Interviewer: What is the target?

Designer: It is an Actinomycetota protein containing a mycothiol-dependent maleylpyruvate isomerase metal-binding domain. The site is largely helical, with aromatic and aliphatic patches bordered by polar loops.

Interviewer: The target sequence is MTTAAAEHRTVAGGFTDRVLGVAPDGWDAPAPVAGWVARDVVRHLVEWFPGFLKAGSGIDLPHGPSADEDPVAAWTVHSDAVQALLDDPATASRTLTNRHLGELPLDLAIDRFYTSDVFMHTWDLARATGQDEKLDPVRCAALLEGMLPMDEVLRASGQYGPRVEVADDADVQTRLLAFIGRTP

The starting binder, a nanobody, is DVQLVESGGGLVQPGGSLRLSCAYSGSGFILIFADWYRQAPGKERELVAGILPNFLGSADSTNYADSVKGRFTISRDSAKNTVYLQMNSLKPEDTAVYYCNAFTFGSRGFGSYWGQGTQVTVSS

Modelled complex:
Amino acid sequence: MTTAAAEHRTVAGGFTDRVLGVAPDGWDAPAPVAGWVARDVVRHLVEWFPGFLKAGSGIDLPHGPSADEDPVAAWTVHSDAVQALLDDPATASRTLTNRHLGELPLDLAIDRFYTSDVFMHTWDLARATGQDEKLDPVRCAALLEGMLPMDEVLRASGQYGPRVEVADDADVQTRLLAFIGRTP
Amino acid sequence: DVQLVESGGGLVQPGGSLRLSCAYSGSGFILIFADWYRQAPGKERELVAGILPNFLGSADSTNYADSVKGRFTISRDSAKNTVYLQMNSLKPEDTAVYYCNAFTFGSRGFGSYWGQGTQVTVSS
């Protein structure tokens, strides 16, 4: 198991715990992303990644039921497929090729773009559904450090909103959430 | 959500020109890059052209499939949230459904979004 596969298992497991913990009427609760309810967090994670992966690596992921109909099954089918891909020893020699991003080891590309997205959205689902909002502070710190060089580019774009202000003594999770535009 | 809508397709004679537009909507994100793909019936979707915005430099980075180099030009207008594909010297083999794809980052995290496609038919 590569480091990326082990990290993804932990991160996706945390998101899965929140998926399984949603109360029967909880899937329509408002989420911290504008215009989303809780099921849209799942919809986002299962819908954007398969096309990205197919375009860059030629790999087809199976599709589960619609997140509109069954968000638990939608996540489970998708998450199991991503983890199985990462756990496959052949993945260590596969690449994701994108004309803008270059050629990346497939496991690194998944970790950088998908695992990080799952991690950040774990908070969104937890907040929407009244569950434990605590994220792993080590991964929070790593993500924040990795994204800080992009801050100037993001602000210069003119399309990314201002940083959410935080107290000078805020913990790393609060800093990460504010960086990505959440109000902790 | 981020939504992409392609337009500008149609029927054109060989040697003609078309300009495709991909309008993207939504807020709270940046466009990391955008690509035009095409898919002819019974074939795999293929990359045609890509653009990487340069928010800190002088010019965007662009790239093209060999089959369209010198005939197609990708560009963008950030004020209109639109990516364009200018297609000149069109050939029958350019006949396909053209799709735009955008890779984004922002308050929704990362995302890759596809439009529904616009038909281009080059026929005499």

How should I read the comparisons?

Designer: All structures and binding outcomes are computed rather than measured. Numbering is sequential along each chain, with no antibody scheme. The reference is the best design so far.

Interviewer: Should I expect D35T/G50A to boost binding?

Designer: No, expect a large predicted decline. In the reference, CDR1's Asp35 hydrogen-bonds to target His100, which the binder's Gly50 grazes. The variant has no reliable placement. A lost hydrogen bond or crowding by alanine could be responsible.

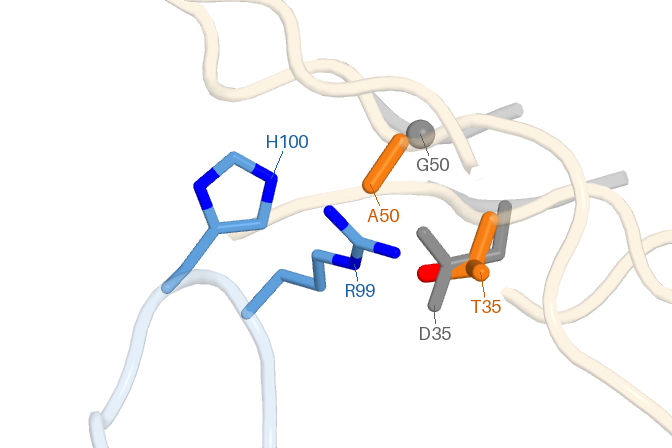
D35T/G50A near target Arg99 and His100, with old side chains gray, new ones orange and target residues blue. These views use one predicted model apiece and draw its polar contacts as dashes; the text goes by what most predictions agree on, which may be fewer bonds.

Interviewer: Would D35S/S107D be preferred over the reference?

Designer: No, the reference is predicted to bind better. Ser35 only brushes target His100, losing the hydrogen bond, while Asp107 in CDR3 keeps the backbone bond to target Arg182. Both variants lacking Asp35 suffer, suggesting its carboxylate matters, though neither isolates it.

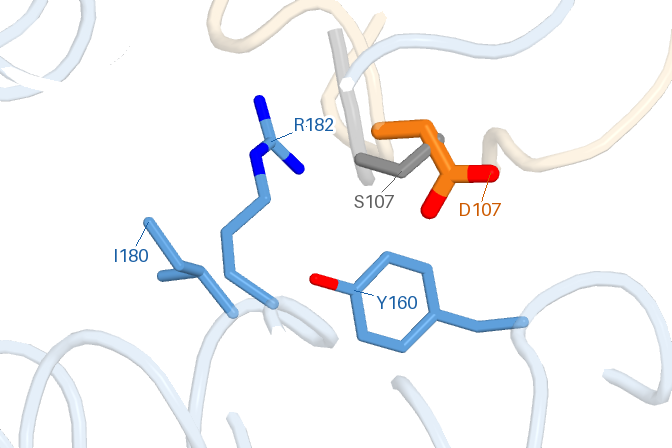
S107D beside target Tyr160, Ile180 and Arg182.

Interviewer: Does F105R/F110N give the target a stronger partner?

Designer: No, a much weaker one in the model. CDR3's Phe105 rests against target Met147 and Leu154, whereas arginine finds no stable contact, plausibly because its charge suits that greasy patch poorly. Asn110 keeps Phe110's backbone bonds to target His44, Trp48 and Asp117 and still touches Trp48, but swaps packing against Phe113 for a bond to its backbone. The binder's Ile30 also leaves target Ser157.

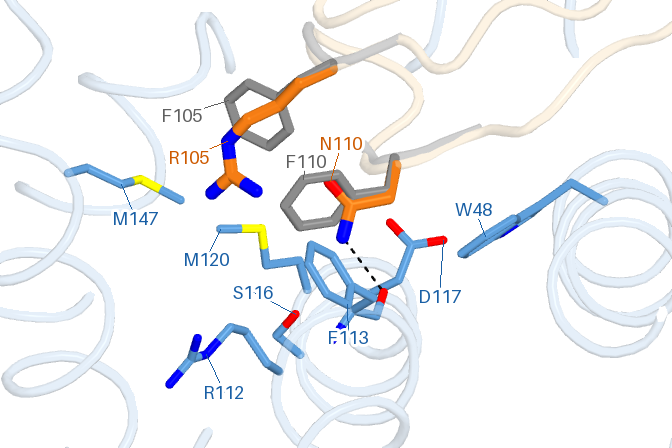
F105R/F110N with target Trp48, Phe113, Asp117 and Met147.

Interviewer: Does F103I/F110N have improved binding?

Designer: No, predicted binding declines sharply, and the model cannot place the binder with confidence. In the reference, both CDR3 rings lie against target Trp48 and Phe113, with Phe103 also reaching Phe52. Removing both probably leaves that aromatic surface poorly covered.

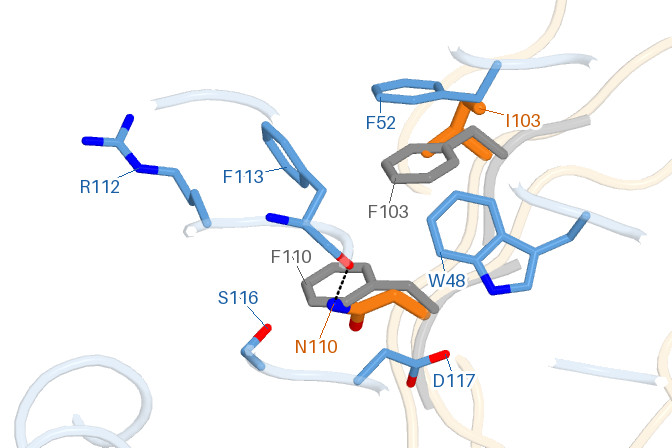
F103I/F110N near target Trp48, Phe52 and Phe113.

Interviewer: Should I expect a boost from F110P?

Designer: No, expect a steep drop in computed binding, with no dependable pose. Proline removes the ring that meets target Trp48 and Phe113. It also lacks an amide hydrogen and constrains the backbone, which may disrupt the bonds to His44, Trp48 and Asp117.

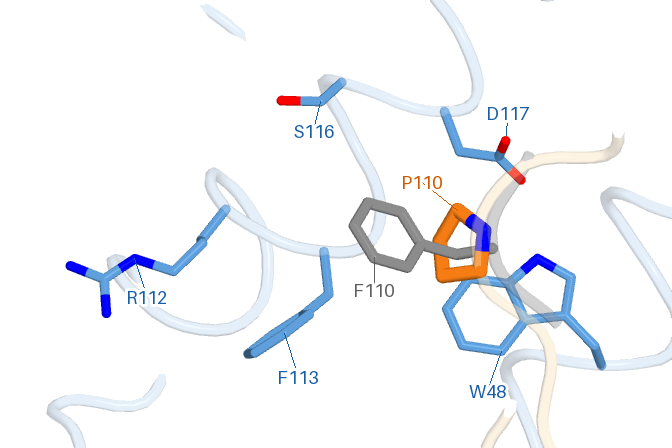
F110P beside target Trp48, Phe113 and Asp117.

Interviewer: Would F103Y/F110L be preferred for engaging the target?

Designer: No, the predictions strongly favor the reference, and the variant's placement is uncertain. Tyrosine brings a hydroxyl to the patch around target Trp48, Phe52 and Phe113, while leucine gives up a flat aromatic face. Either could spoil the fit.

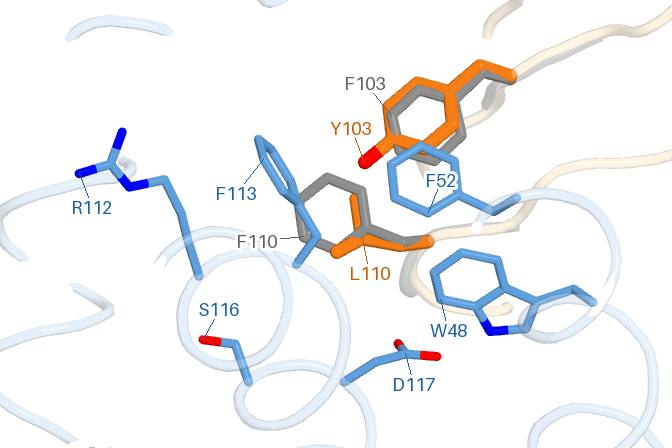
F103Y/F110L near target Trp48, Phe52 and Phe113.

Interviewer: Could you check whether L52W makes a stronger partner?

Designer: It makes a far weaker predicted partner. CDR2's Leu52 sits against target His100, and tryptophan touches both His100 and Leu101. The added contact doesn't explain the loss, though the bulky ring may be hard to accommodate.

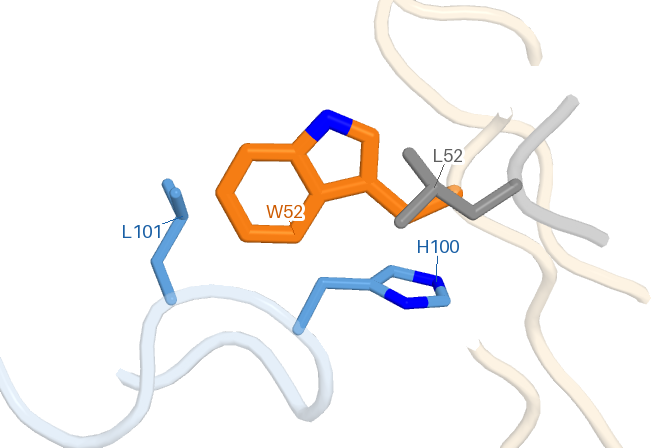
L52W beside target His100 and Leu101.

Interviewer: Compared with the reference, does F103D/F110W improve binding?

Designer: No, modelled binding falls heavily, and no convincing pose emerges. Aspartate puts a charge where Phe103 meets target Trp48, Phe52 and Phe113, and burying it would probably be costly. This pair alone can't tell us what Trp110 does.

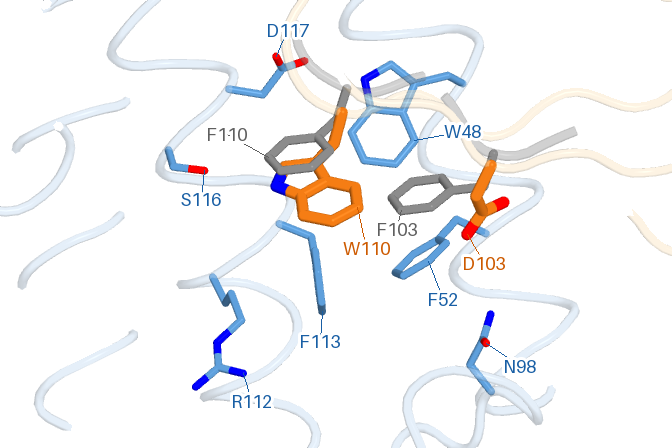
F103D/F110W near target Trp48, Phe52, Phe113 and Asp117.

Interviewer: Should I expect F103L/F110W to boost binding?

Designer: Yes, a boost is predicted, and this becomes the reference. Leu103 retains only target Phe52, but Trp110 preserves the backbone bonds and the packing against Trp48 and Phe113, and extends to Asp117 and Met150. The binder's Asp1 also gains a salt bridge with target Arg43.

Only position 103 differs from the previous variant, so leucine is clearly favored over aspartate there. A smaller hydrophobic residue may complement the larger ring, but the gain belongs to the pair.

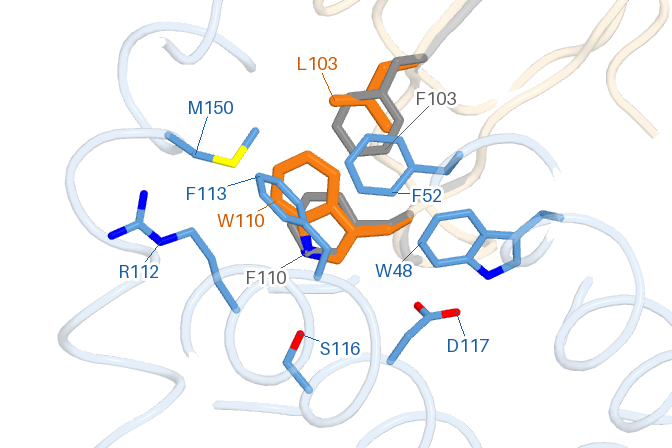
F103L/F110W with target Trp48, Phe52, Phe113, Asp117 and Met150.

Interviewer: Would F55Y be preferred over this reference?

Designer: Yes, it is predicted to bind better, so Tyr55 carries forward. This CDR2 ring stays against target Val153 and Ser157 while losing Ala156, and the binder's Gly28 gains a backbone-to-backbone bond with target Gln159. The hydroxyl may suit this partly polar edge, but it shows no hydrogen bond, so the cause is unclear.

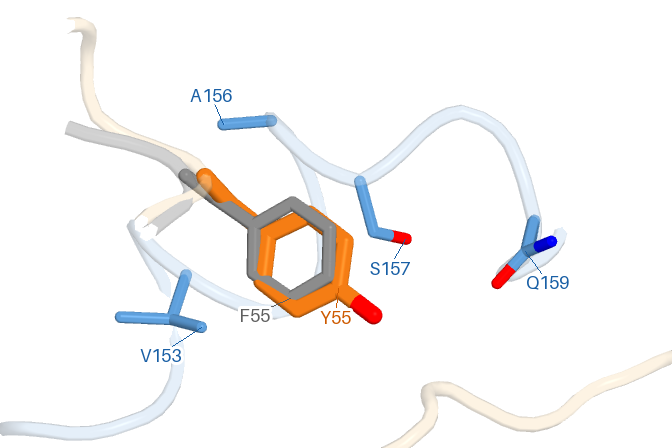
F55Y beside target Val153, Ala156, Ser157 and Gln159.

Interviewer: Does F105M/G106R give the target a stronger partner?

Designer: No, a far weaker one is predicted, without a trustworthy pose. In the reference, Phe105 covers target Met147, Met150 and Leu154, and Gly106 skims Tyr160. Flexible methionine may fill the patch less well, or arginine may not fit in glycine's place.

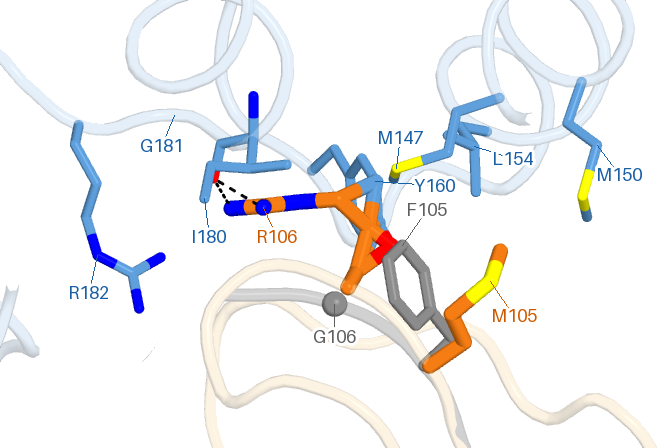
F105M/G106R near target Met147, Met150, Leu154 and Tyr160.

Interviewer: Does the I32L/A34S version have improved binding?

Designer: No, predicted binding is on a par, so the reference stays. Both CDR1 positions are peripheral: Leu32 loses a faint contact with target Met150, and Ser34 grazes His100 as alanine does. Elsewhere, Trp110 gains a hydrogen bond to target Ser116, while Asp1 loses its bond to target Trp36 and Ile30 leaves target Ser157. These shifts may cancel.

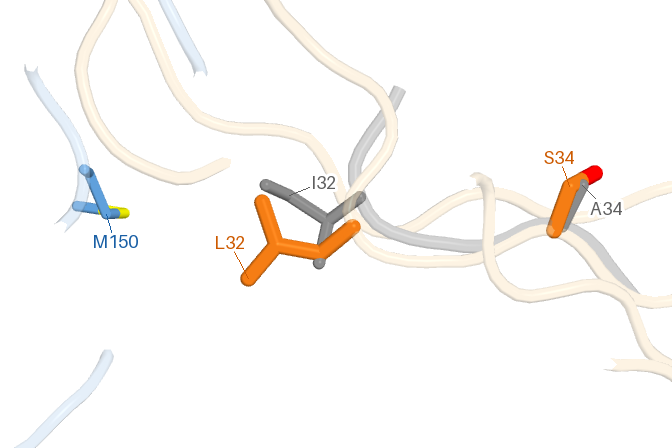
I32L/A34S near target Met150.

Interviewer: Should I expect W110F/S112T to boost binding?

Designer: No, expect a decline in the model. Phe110 keeps the backbone bonds but no longer packs against target Asp117. CDR3's Thr112 lies against target Trp48 and Phe52, as serine does, and adds a bond to Trp48's backbone. The result fits a preference for the larger ring alongside Leu103, although threonine could contribute.

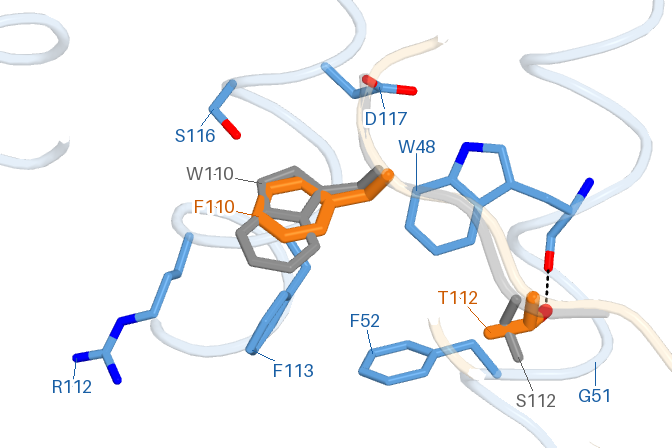
W110F/S112T with target Trp48, Phe52, Phe113 and Asp117.

Interviewer: Would G106D be preferred over the reference?

Designer: No, the reference is predicted to bind far better. Aspartate, like glycine, only skims target Tyr160. The binder's Arg108 gains contact with target Val33, and Asp1 loses its bond to target Trp36. Those changes hardly explain so large a loss. Since the Arg106 variant also fares badly, I suspect the loop needs glycine's small size or backbone freedom.

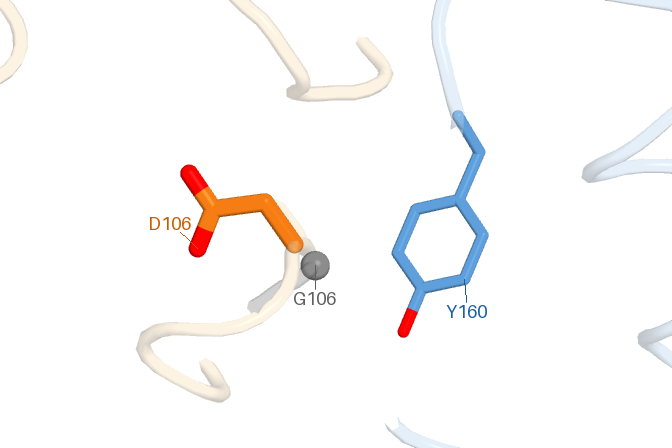
G106D beside target Tyr160.

Interviewer: Does I30V/S107V give the target a stronger partner?

Designer: Yes, a stronger predicted partner, and both mutations are kept. CDR1's Val30 still meets target Leu154 and Ser157, and Val107 keeps the backbone bond to target Arg182. Trp110's contact with target Met150, which comes and goes between models, returns, while Gly28's bond to target Gln159 disappears. The loops may settle differently, but neither mutation can be credited alone.

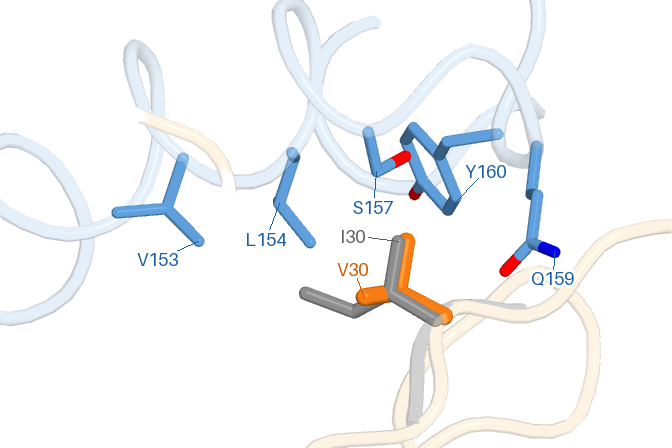
I30V near target Leu154, Ser157 and Gln159.

Interviewer: Which design is best overall?

Designer: The one carrying I30V/F55Y/F103L/S107V/F110W, which has a confidently modelled interface and is predicted to bind far better than the start.

Its sequence is DVQLVESGGGLVQPGGSLRLSCAYSGSGFVLIFADWYRQAPGKERELVAGILPNYLGSADSTNYADSVKGRFTISRDSAKNTVYLQMNSLKPEDTAVYYCNALTFGVRGWGSYWGQGTQVTVSS

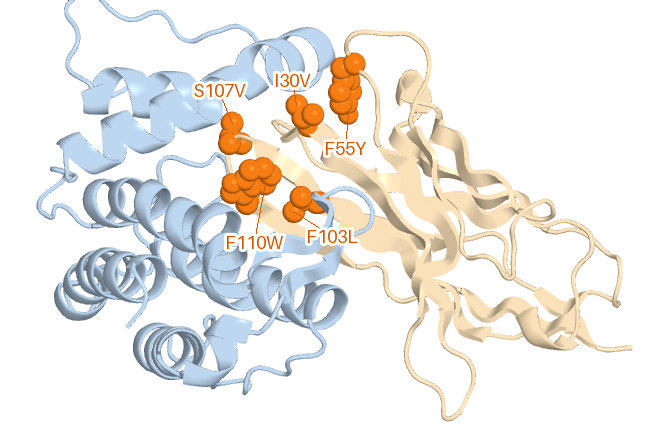
The whole final complex, with the target pale blue, the binder pale orange and side chains that differ from the start as orange spheres.

Interviewer: What does this target want from a binder?

Designer: The predictions favor a CDR3 that combines hydrophobic packing with backbone hydrogen bonds. Trp110 covers target Trp48 and Phe113 while its backbone engages His44, Trp48 and Asp117, and Leu103 accompanies it against target Phe52. Phe105 covers the target's Met147, Met150 and Leu154 patch, Gly106 stays small, and the backbone at 107 and 108 bonds to target Arg182, His44 and His121.

Around that core, they favor Asp35 and the moderately sized Leu52 at target His100, with Tyr55 and Val30 near target Ser157. They disfavor aspartate at binder positions 103 and 106, proline at 110 and tryptophan at 52. Variants replacing Asp35 or Phe105, or lacking an aromatic ring at 110, also fare poorly, though most of that evidence comes from paired mutations.